# A nanobody against a bacterial pyridoxamine 5'-phosphate oxidase N-terminal domain-containing protein

Target sequence (possibly one domain of the protein): MQALNQEVIEAWENREGAIVLTTISPEGIPNAIYAGCVYLHENKQIVVADNYFNKTKQNIENGSKGSILFLTKERKSYQLKGTFSYHHQGPLYEEMKRINPPQHPGHAAVALHIEEVYKGAERLN

Starting nanobody: QVQLVESGGGVVQTGDSLMLSCTVSGHTSSTGAVGWFRQTPRKQREFVAAISRTGTSTIYGNSVKGRFTVSRDNAKNMVYLRMNSLKPEDTAVYFCAVNLMGSLNIEDFLRSKYWGQGTQVTVSS

Co-folded model of the target and the binder:
């Protein structure tokens, strides 16, 4: 897995508000949630804390691909697409627990393994 | 874990300059976005300035914009707050915080568990 290019890293750091995490059920029905407890791990993958997932967790456990959509303070839209892994323990889980606010349960760390990067309609990779 | 130590506080006259330092250390040696906050007795902690992990983006509170400059030296794990044209209203305990989620959103700093102990700045008339 390769590190994100500098433009995408800077866009991530300039994001405004919560990100949108999108998954899809086996039947093809999408689910989208706002997530605020997120971080970039080693400049390579986005980790989202599973504090209160429901349908999103079910979709991920069923092998969903998905995306993270975010908006920068300059109103530029970025979308990161790929596959997920779900971690109840191990290095990503432990890092999530160190970062996640203490009032949130932090049931698991969900990693998006980024395959495609978009700025608006333009693919960057 | 991540530890933060502020230094450089002191007593100065109205109109003087002062530079505060925040040393950021930790297990991974990675630094996140860093923010400066200040607090007087009986008031809520006020946002002062923040700088992104890479140092490419900064934001300032309205009361300090144009007078204060935040910068960082990642080789030394240091973040600086240069305070010019100090006023009695700038008298406060100044804290640094690190936001490992990597955004400049003030709420993400306020929810962070990683804060320094503070350094006193006193500006005399």
């Amino acid at each position: 897995m390769q590190a994100l290019n500098q433009e995408v890293i800077e866009a991530w750091e300039n994001r405004e508000g919560a990100i949108v995490l999108t998954t899809i059920s086996p039947e093809g029905i999408p689910n989208a949630i706002y997530a605020g407890c997120v971080y970039l791990h080693e400049n390579k993958q986005i980790v989202v804390a599973d504090n209160y997932f429901n349908k999103t967790k079910q979709n991920i456990e069923n092998g969903s691909k998905g995306s993270i959509l975010f908006l920068t303070k300059e109103r530029k839209s970025y979308q990161l697409k790929g596959t997920f892994s779900y971690h109840h323990q191990g290095p990503l889980y432990e890092e999530m627990k160190r970062i996640n606010p203490p009032q949130h349960p932090g049931h698991a760390a969900v990693a998006l393994h980024i395959e495609e990067v978009y700025k608006g309609a333009e693919r960057l990779n | 874990q991540v530890q933060l130590v502020e230094s450089g506080g002191g007593v100065v006259q109205t109109g003087d300059s002062l530079m505060l330092s925040c040393t950021v250390s930790g297990h991974t040696s990675s630094t996140g976005a860093v923010g400066w906050f200040r607090q007087t007795p009986r008031k809520q902690r006020e946002f002062v300035a923040a700088i992104s992990r890479t140092g490419t983006s900064t934001i300032y509170g309205n009361s300090v914009k144009g007078r204060f400059t935040v910068s960082r030296d990642n080789a030394k794990n240091m973040v600086y707050l240069r305070m010019n044209s100090l006023k009695p209203e700038d008298t406060a305990v100044y804290f640094c915080a690190v936001n490992l989620m990597g955004s400049l959103n003030i709420e993400d700093f306020l929810r962070s568990k990683y804060w320094g102990q503070g350094t006193q700045v006193t500006v005399s008339s």

Numbering runs sequentially along each chain, not by an antibody scheme. All structures and outcomes here were computed at the interface, and none was measured.

The site included the target's helix bearing E13 and N14, the adjoining R15, a loop with K73 and E74, and a largely nonpolar patch of C37, I99 and P101.

In the starting nanobody, CDR2 residues R53 and T54 engaged target E13, and S57 engaged N14. From CDR3, L100, M101 and R111 lay on the patch, N105 reached K73, and K113 and Y114 hydrogen-bonded to the target backbone around R98. Each mutant was built on the incumbent, the best design up to that point.

## 1. T54H and M101I

Against the starting design, T54H with M101I was predicted to be far worse. Binder T54 had hydrogen-bonded to target E13, while M101 had rested on C37 and P101 and made a backbone hydrogen bond to R15. The mutant could not be placed reliably, so either the bulkier histidine or the branched isoleucine might have been responsible.

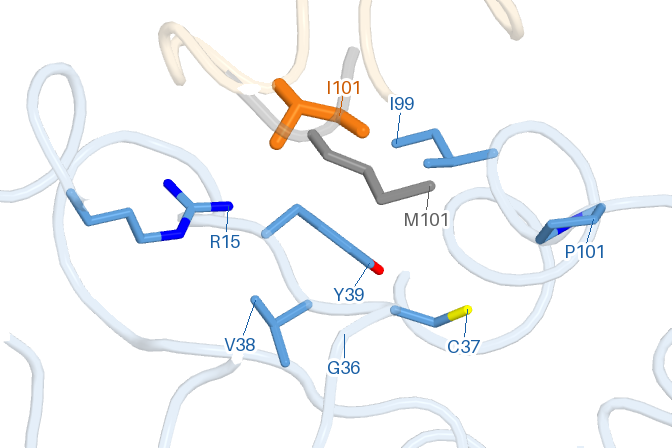
M101I among target R15, C37, I99 and P101, with the old side chain gray, the new one orange and target residues blue. Dashes in these pictures mark polar contacts in a single prediction; the discussion ignores those that don't recur across predictions.

## 2. K113A

Relative to the incumbent, K113A seemed to disfavor complex formation in the model. The CDR3 lysine had lain against target R98 and hydrogen-bonded to the backbone of K97 and R98, at a helix end where free carbonyls typically welcome a positive donor. Alanine offers neither reach nor charge, a likely explanation, although the mutant's pose was uncertain.

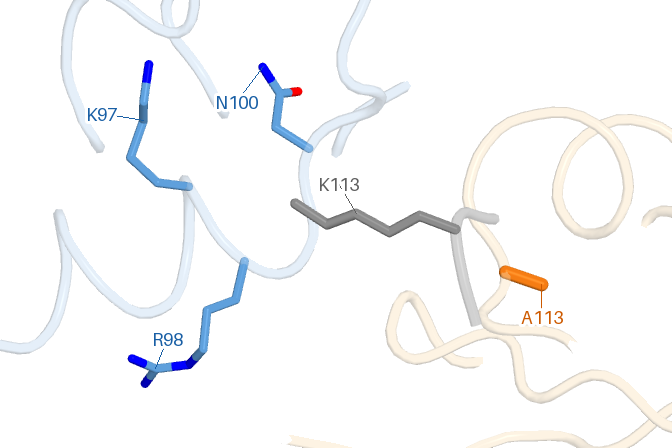
K113A overlaid on the earlier pose, beside target K97, R98 and N100.

## 3. S103Y

On this prediction, S103Y would have made binding much weaker. Binder S103, in CDR3, had only grazed target E13 and R15, and no trustworthy pose emerged with tyrosine. A light contact need not mean spare room, and the ring may simply not have fitted.

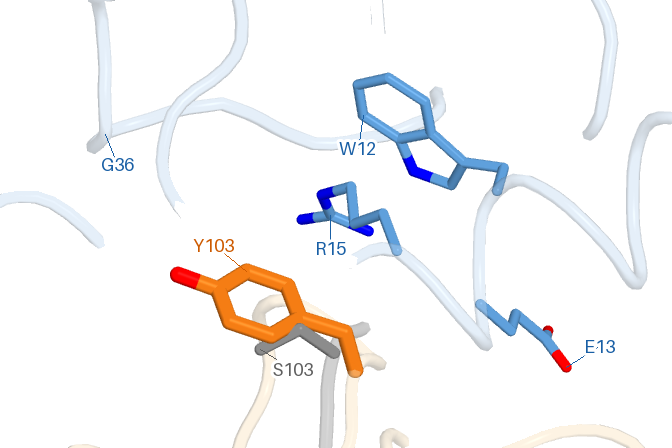
S103Y near target W12, E13 and R15.

## 4. R53A and S57R

The pair R53A and S57R strengthened the predicted interaction and became the incumbent. Binder A53 gave up the arginine's salt bridge to target E13 and its hydrogen bond to N43, but neighboring T54 gained packing and a backbone hydrogen bond with E13. R57 preserved the serine's hydrogen bond to N14, packed against that residue and reached E74 for a salt bridge.

In effect, CDR2 had moved its positive charge from one target glutamate to another. The gain belonged to the pair, since neither substitution was tested alone.

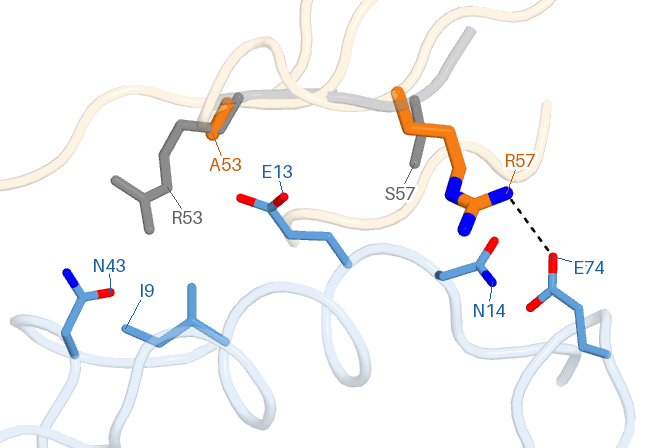
S57R and R53A with target E13, N14, N43 and E74.

## 5. M101F

The calculation for M101F suggested essentially unchanged binding, and methionine stayed. The binder's phenylalanine kept the backbone bond to target R15 and the packing on C37, I99 and P101, though not on V38.

Elsewhere, binder L104, N105 and R111 gained hydrogen bonds to the backbone of target E13, R15 and G36, respectively. R57 lost its bond to N14 and R111 left P101, so the changes may have cancelled.

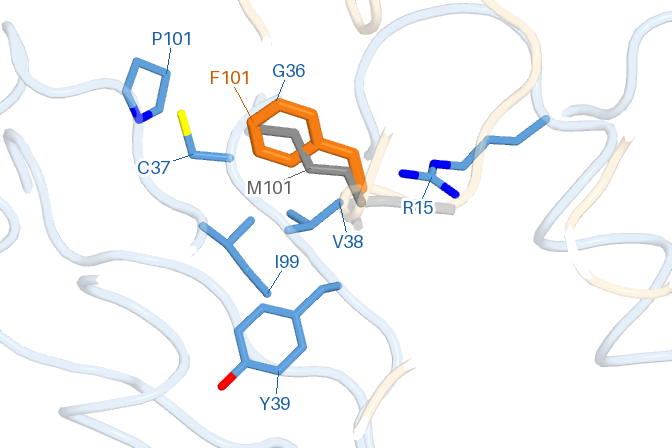
M101F with target R15, C37, V38, I99 and P101.

## 6. L100E and K113M

Compared with the incumbent, L100E with K113M came out far worse in the prediction, with no dependable pose. Glutamate put a charge where binder L100 had covered target I99, and methionine could not replace the lysine's hydrogen bonds to the K97 and R98 backbone. Either mismatch could have been costly.

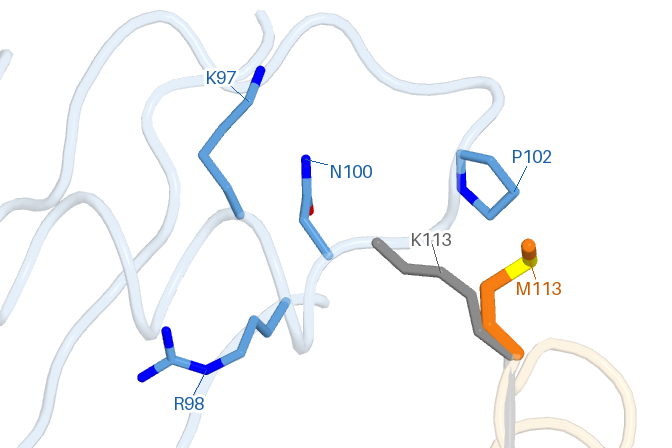
K113M superimposed on the earlier pose, near target K97, R98, N100 and P102.

## 7. L100F

L100F seemed to leave modelled complex formation unaffected and was not kept. Phenylalanine packed on target I99 as leucine had, while binder R111 lost touch with P101. The position evidently had room for a ring, but the extra bulk found no new partner.

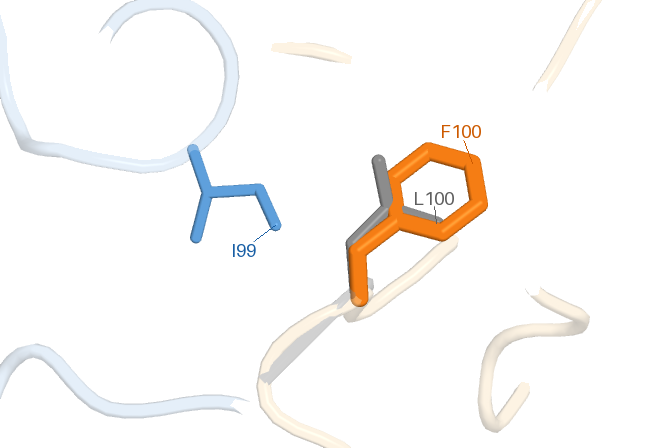
L100F beside target I99.

## 8. M101L

By the prediction, M101L would have weakened binding greatly. The binder's leucine retained the backbone bond to target R15 and packed on C37, V38 and I99, but both it and R111 lost P101. Leucine is as hydrophobic as methionine but shorter and branched, so shape and reach probably mattered here.

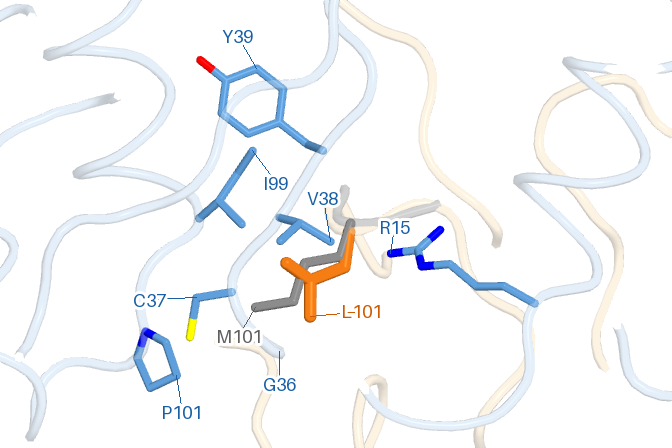
M101L with target R15, C37, V38, I99 and P101.

## 9. S52T

The notable thing about S52T was that it strengthened the computed interaction, so it was carried forward. At this CDR2 position, serine and threonine both hydrogen-bonded to and packed on target E13, and the only contact change was binder R111 leaving P101. The contacts did not explain the gain, though the added methyl may have steadied the loop.

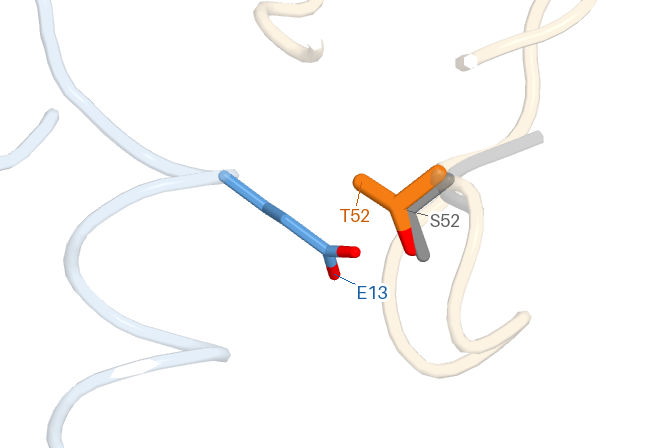
S52T beside target E13.

## 10. T52R and S103L

Evaluating T52R with S103L suggested much poorer predicted binding, and the complex could not be modelled with confidence. Binder T52 had sat directly against target E13, with S103 skirting E13 and R15. Arginine might have complemented the glutamate's charge, but both substitutions added bulk, and crowding at either position was plausible.

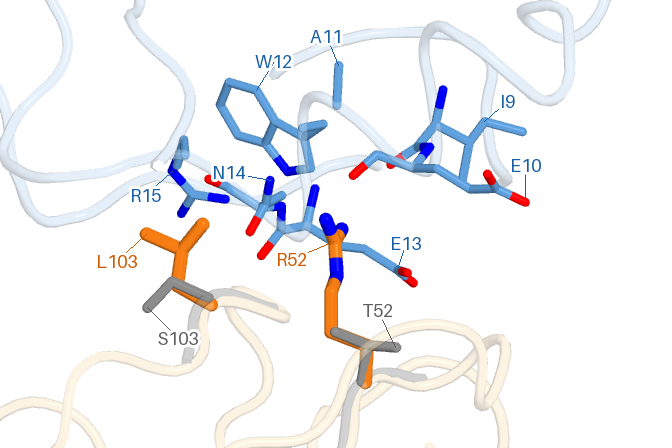
T52R and S103L laid onto the earlier pose, along target E10, E13, N14 and R15.

## 11. A53R and T54I

Set against the incumbent, A53R with T54I was computed to be worse. The restored binder R53 recovered its salt bridge to target E13 and its bond to N43, and also made packing and backbone contacts with E13. I54 packed on I9, E10 and E13 and kept its backbone bond, but lacked the threonine hydroxyl that had bonded to E13.

A busier interface was therefore no guarantee of improvement. Losing the hydroxyl beside a carboxylate may have been the cost, but the returning arginine could not be excluded.

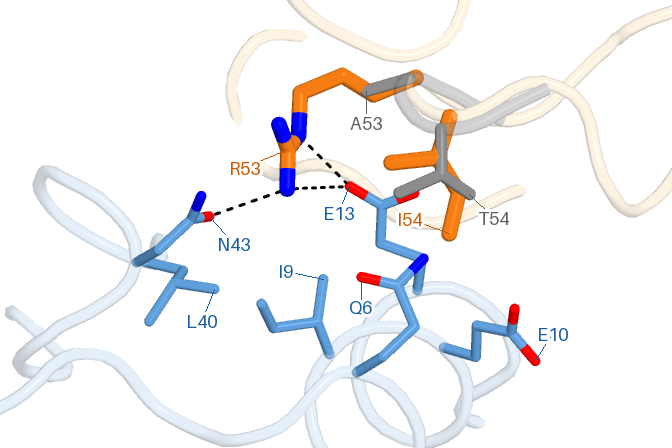
T54I and A53R with target I9, E10, E13 and N43.

## 12. S103Y and L104F

Relative to the incumbent, S103Y with L104F appeared strongly to disfavor the predicted complex, which had no credible pose. Both original binder residues had just brushed target E13, and S103 also R15. S103Y alone had fared similarly on the starting design, so this mutant said little about L104F.

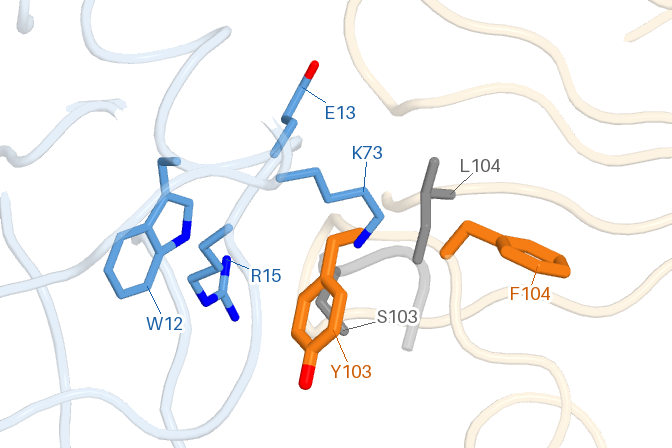
S103Y and L104F near target W12, E13, R15 and K73.

## 13. T52Y

On this prediction, T52Y would have left binding far weaker. Binder T52 had supplied a compact hydrogen bond and packing against target E13, and its replacement gave no reliable pose. Tyrosine also has a hydroxyl, but at the far end of a rigid ring, probably too large for a position so close to the helix.

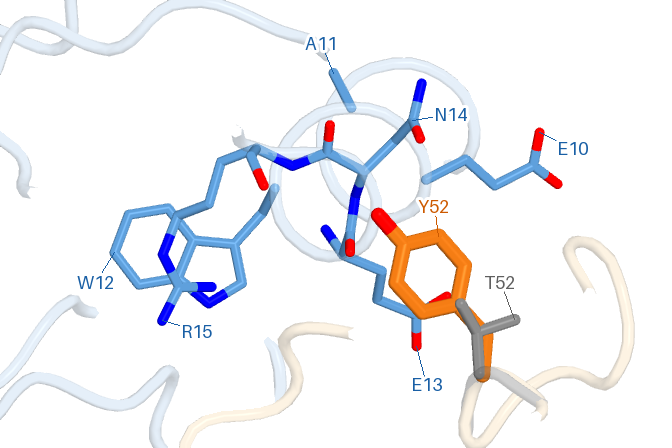
T52Y overlaid on the earlier pose, beside target E10, E13, N14 and R15.

## 14. L100Y and K113R

Together, L100Y and K113R strengthened the modelled interaction, and both were adopted. Binder Y100 packed on target I99 as leucine had. Whereas K113 had by then bonded only to the K97 backbone, R113 reached the backbone of K97, R98 and N100 and lay against P102. Binder S30 also gained a hydrogen bond to E95, and R111 engaged the G36 backbone and P101.

Arginine's broad guanidinium suits a cluster of carbonyls, which made it an attractive explanation, but the tyrosine's share was never separated.

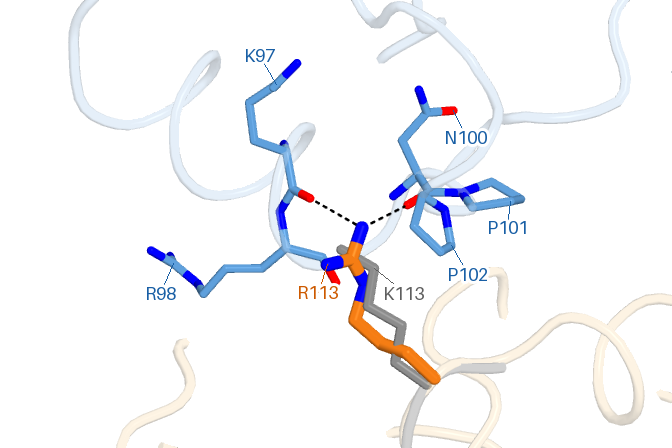
K113R with target K97, R98, N100 and P102.

## 15. M101I

The result for M101I pointed to much poorer computed binding. The binder's isoleucine held the backbone bond to target R15 and the packing on C37, but lost I99 and P101. Binder S103 also came off R15, and R111 off G36 and P101. Like leucine, this short, branched residue apparently could not span the patch, which may also have contributed to the first mutant's result.

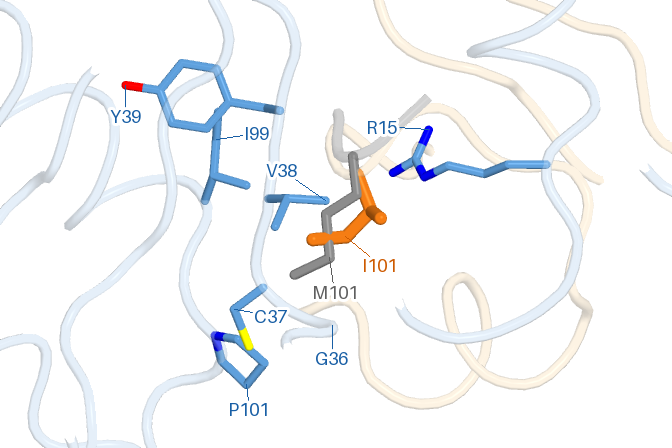
M101I with target R15, G36, C37, I99 and P101.

## 16. M101F

Against the incumbent, M101F was predicted to be better and took its place. Binder F101 matched the methionine's contacts with target R15, C37, I99 and P101, while R111 lost P101.

The same substitution had been neutral before S52T, L100Y and K113R arrived, so its value seemed to depend on the background. The ring may have fitted better next to Y100, but the contacts gave no clear reason.

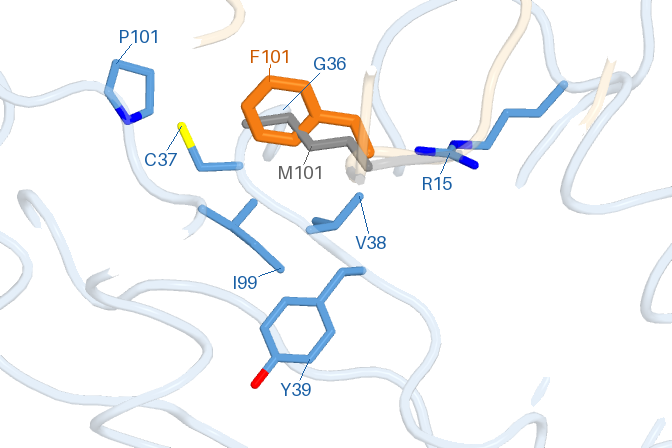
M101F with target R15, C37, I99 and P101.

## 17. R113L

R113L seemed to disfavor formation of the modelled complex. The binder's leucine still packed on target P102, but the hydrogen bonds to the K97 and N100 backbone were gone. As with K113A, the inference was that this position needed a long, positively charged donor, for which nonpolar contact could not substitute.

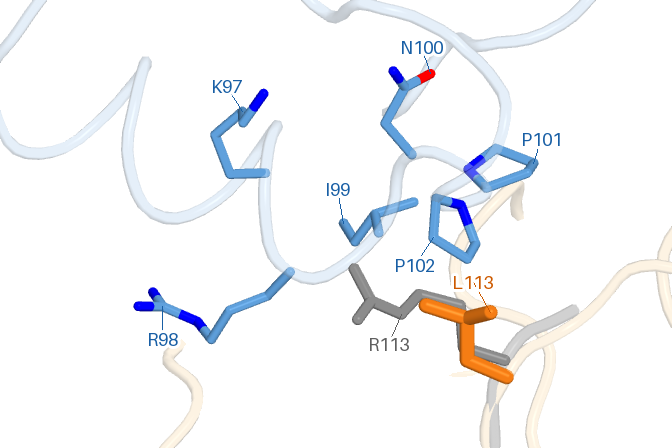
R113L with target K97, N100 and P102.

## 18. S29T

According to the prediction, S29T would have made little difference to binding, and serine was retained. Binder S29, in CDR1, had hydrogen-bonded to target E95, whereas threonine only skimmed H41 and E95. That bond apparently contributed little.

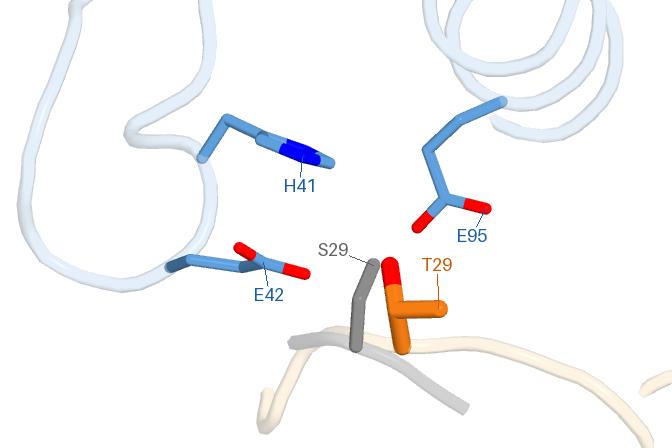
S29T near target H41, E42 and E95.

## The resulting design

The best design was mutant 16, carrying S52T, R53A, S57R, L100Y, M101F and K113R. It had a confidently modelled interface and was predicted to bind far better than the starting nanobody.

Final sequence: QVQLVESGGGVVQTGDSLMLSCTVSGHTSSTGAVGWFRQTPRKQREFVAAITATGTRTIYGNSVKGRFTVSRDNAKNMVYLRMNSLKPEDTAVYFCAVNYFGSLNIEDFLRSRYWGQGTQVTVSS

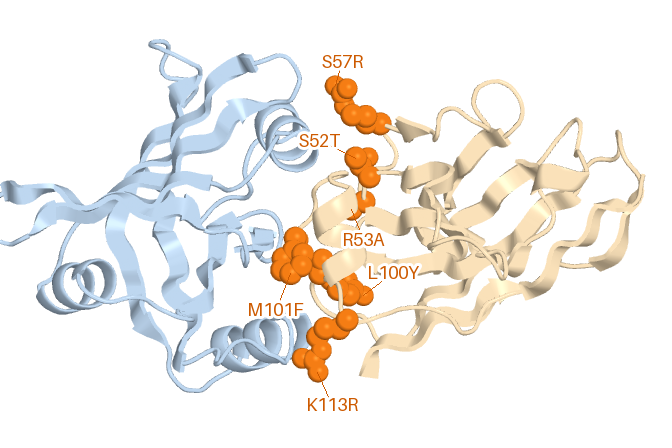
The whole final complex, with the target pale blue, the binder pale orange and side chains that differ from the start as orange spheres.

## What this target wants from a binder

The predictions favored small hydroxyl residues against target E13, with threonine at binder 52 and 54. They preferred A53 together with R57, which reached N14 and E74. Every mutant with a large residue at 52 or 103 fared far worse, so T52 and S103 looked best left compact.

On the patch of target C37, I99 and P101, the predictions favored a hydrophobic residue at binder 101 long enough to span it. Methionine served and phenylalanine equalled or bettered it, whereas leucine and isoleucine were to be avoided. Binder 100 accepted leucine, phenylalanine or tyrosine over I99, while glutamate appeared only in a poorly performing pair.

At binder 113, the predictions favored a long, positive donor for the target backbone from K97 to N100, with arginine in the best design, and they disfavored nonpolar replacements. Binder N105 and Y114 also made hydrogen bonds, to K73 and the R98 backbone, but were never varied. The S29 bond to E95 and the R111 contact with P101 both appeared dispensable.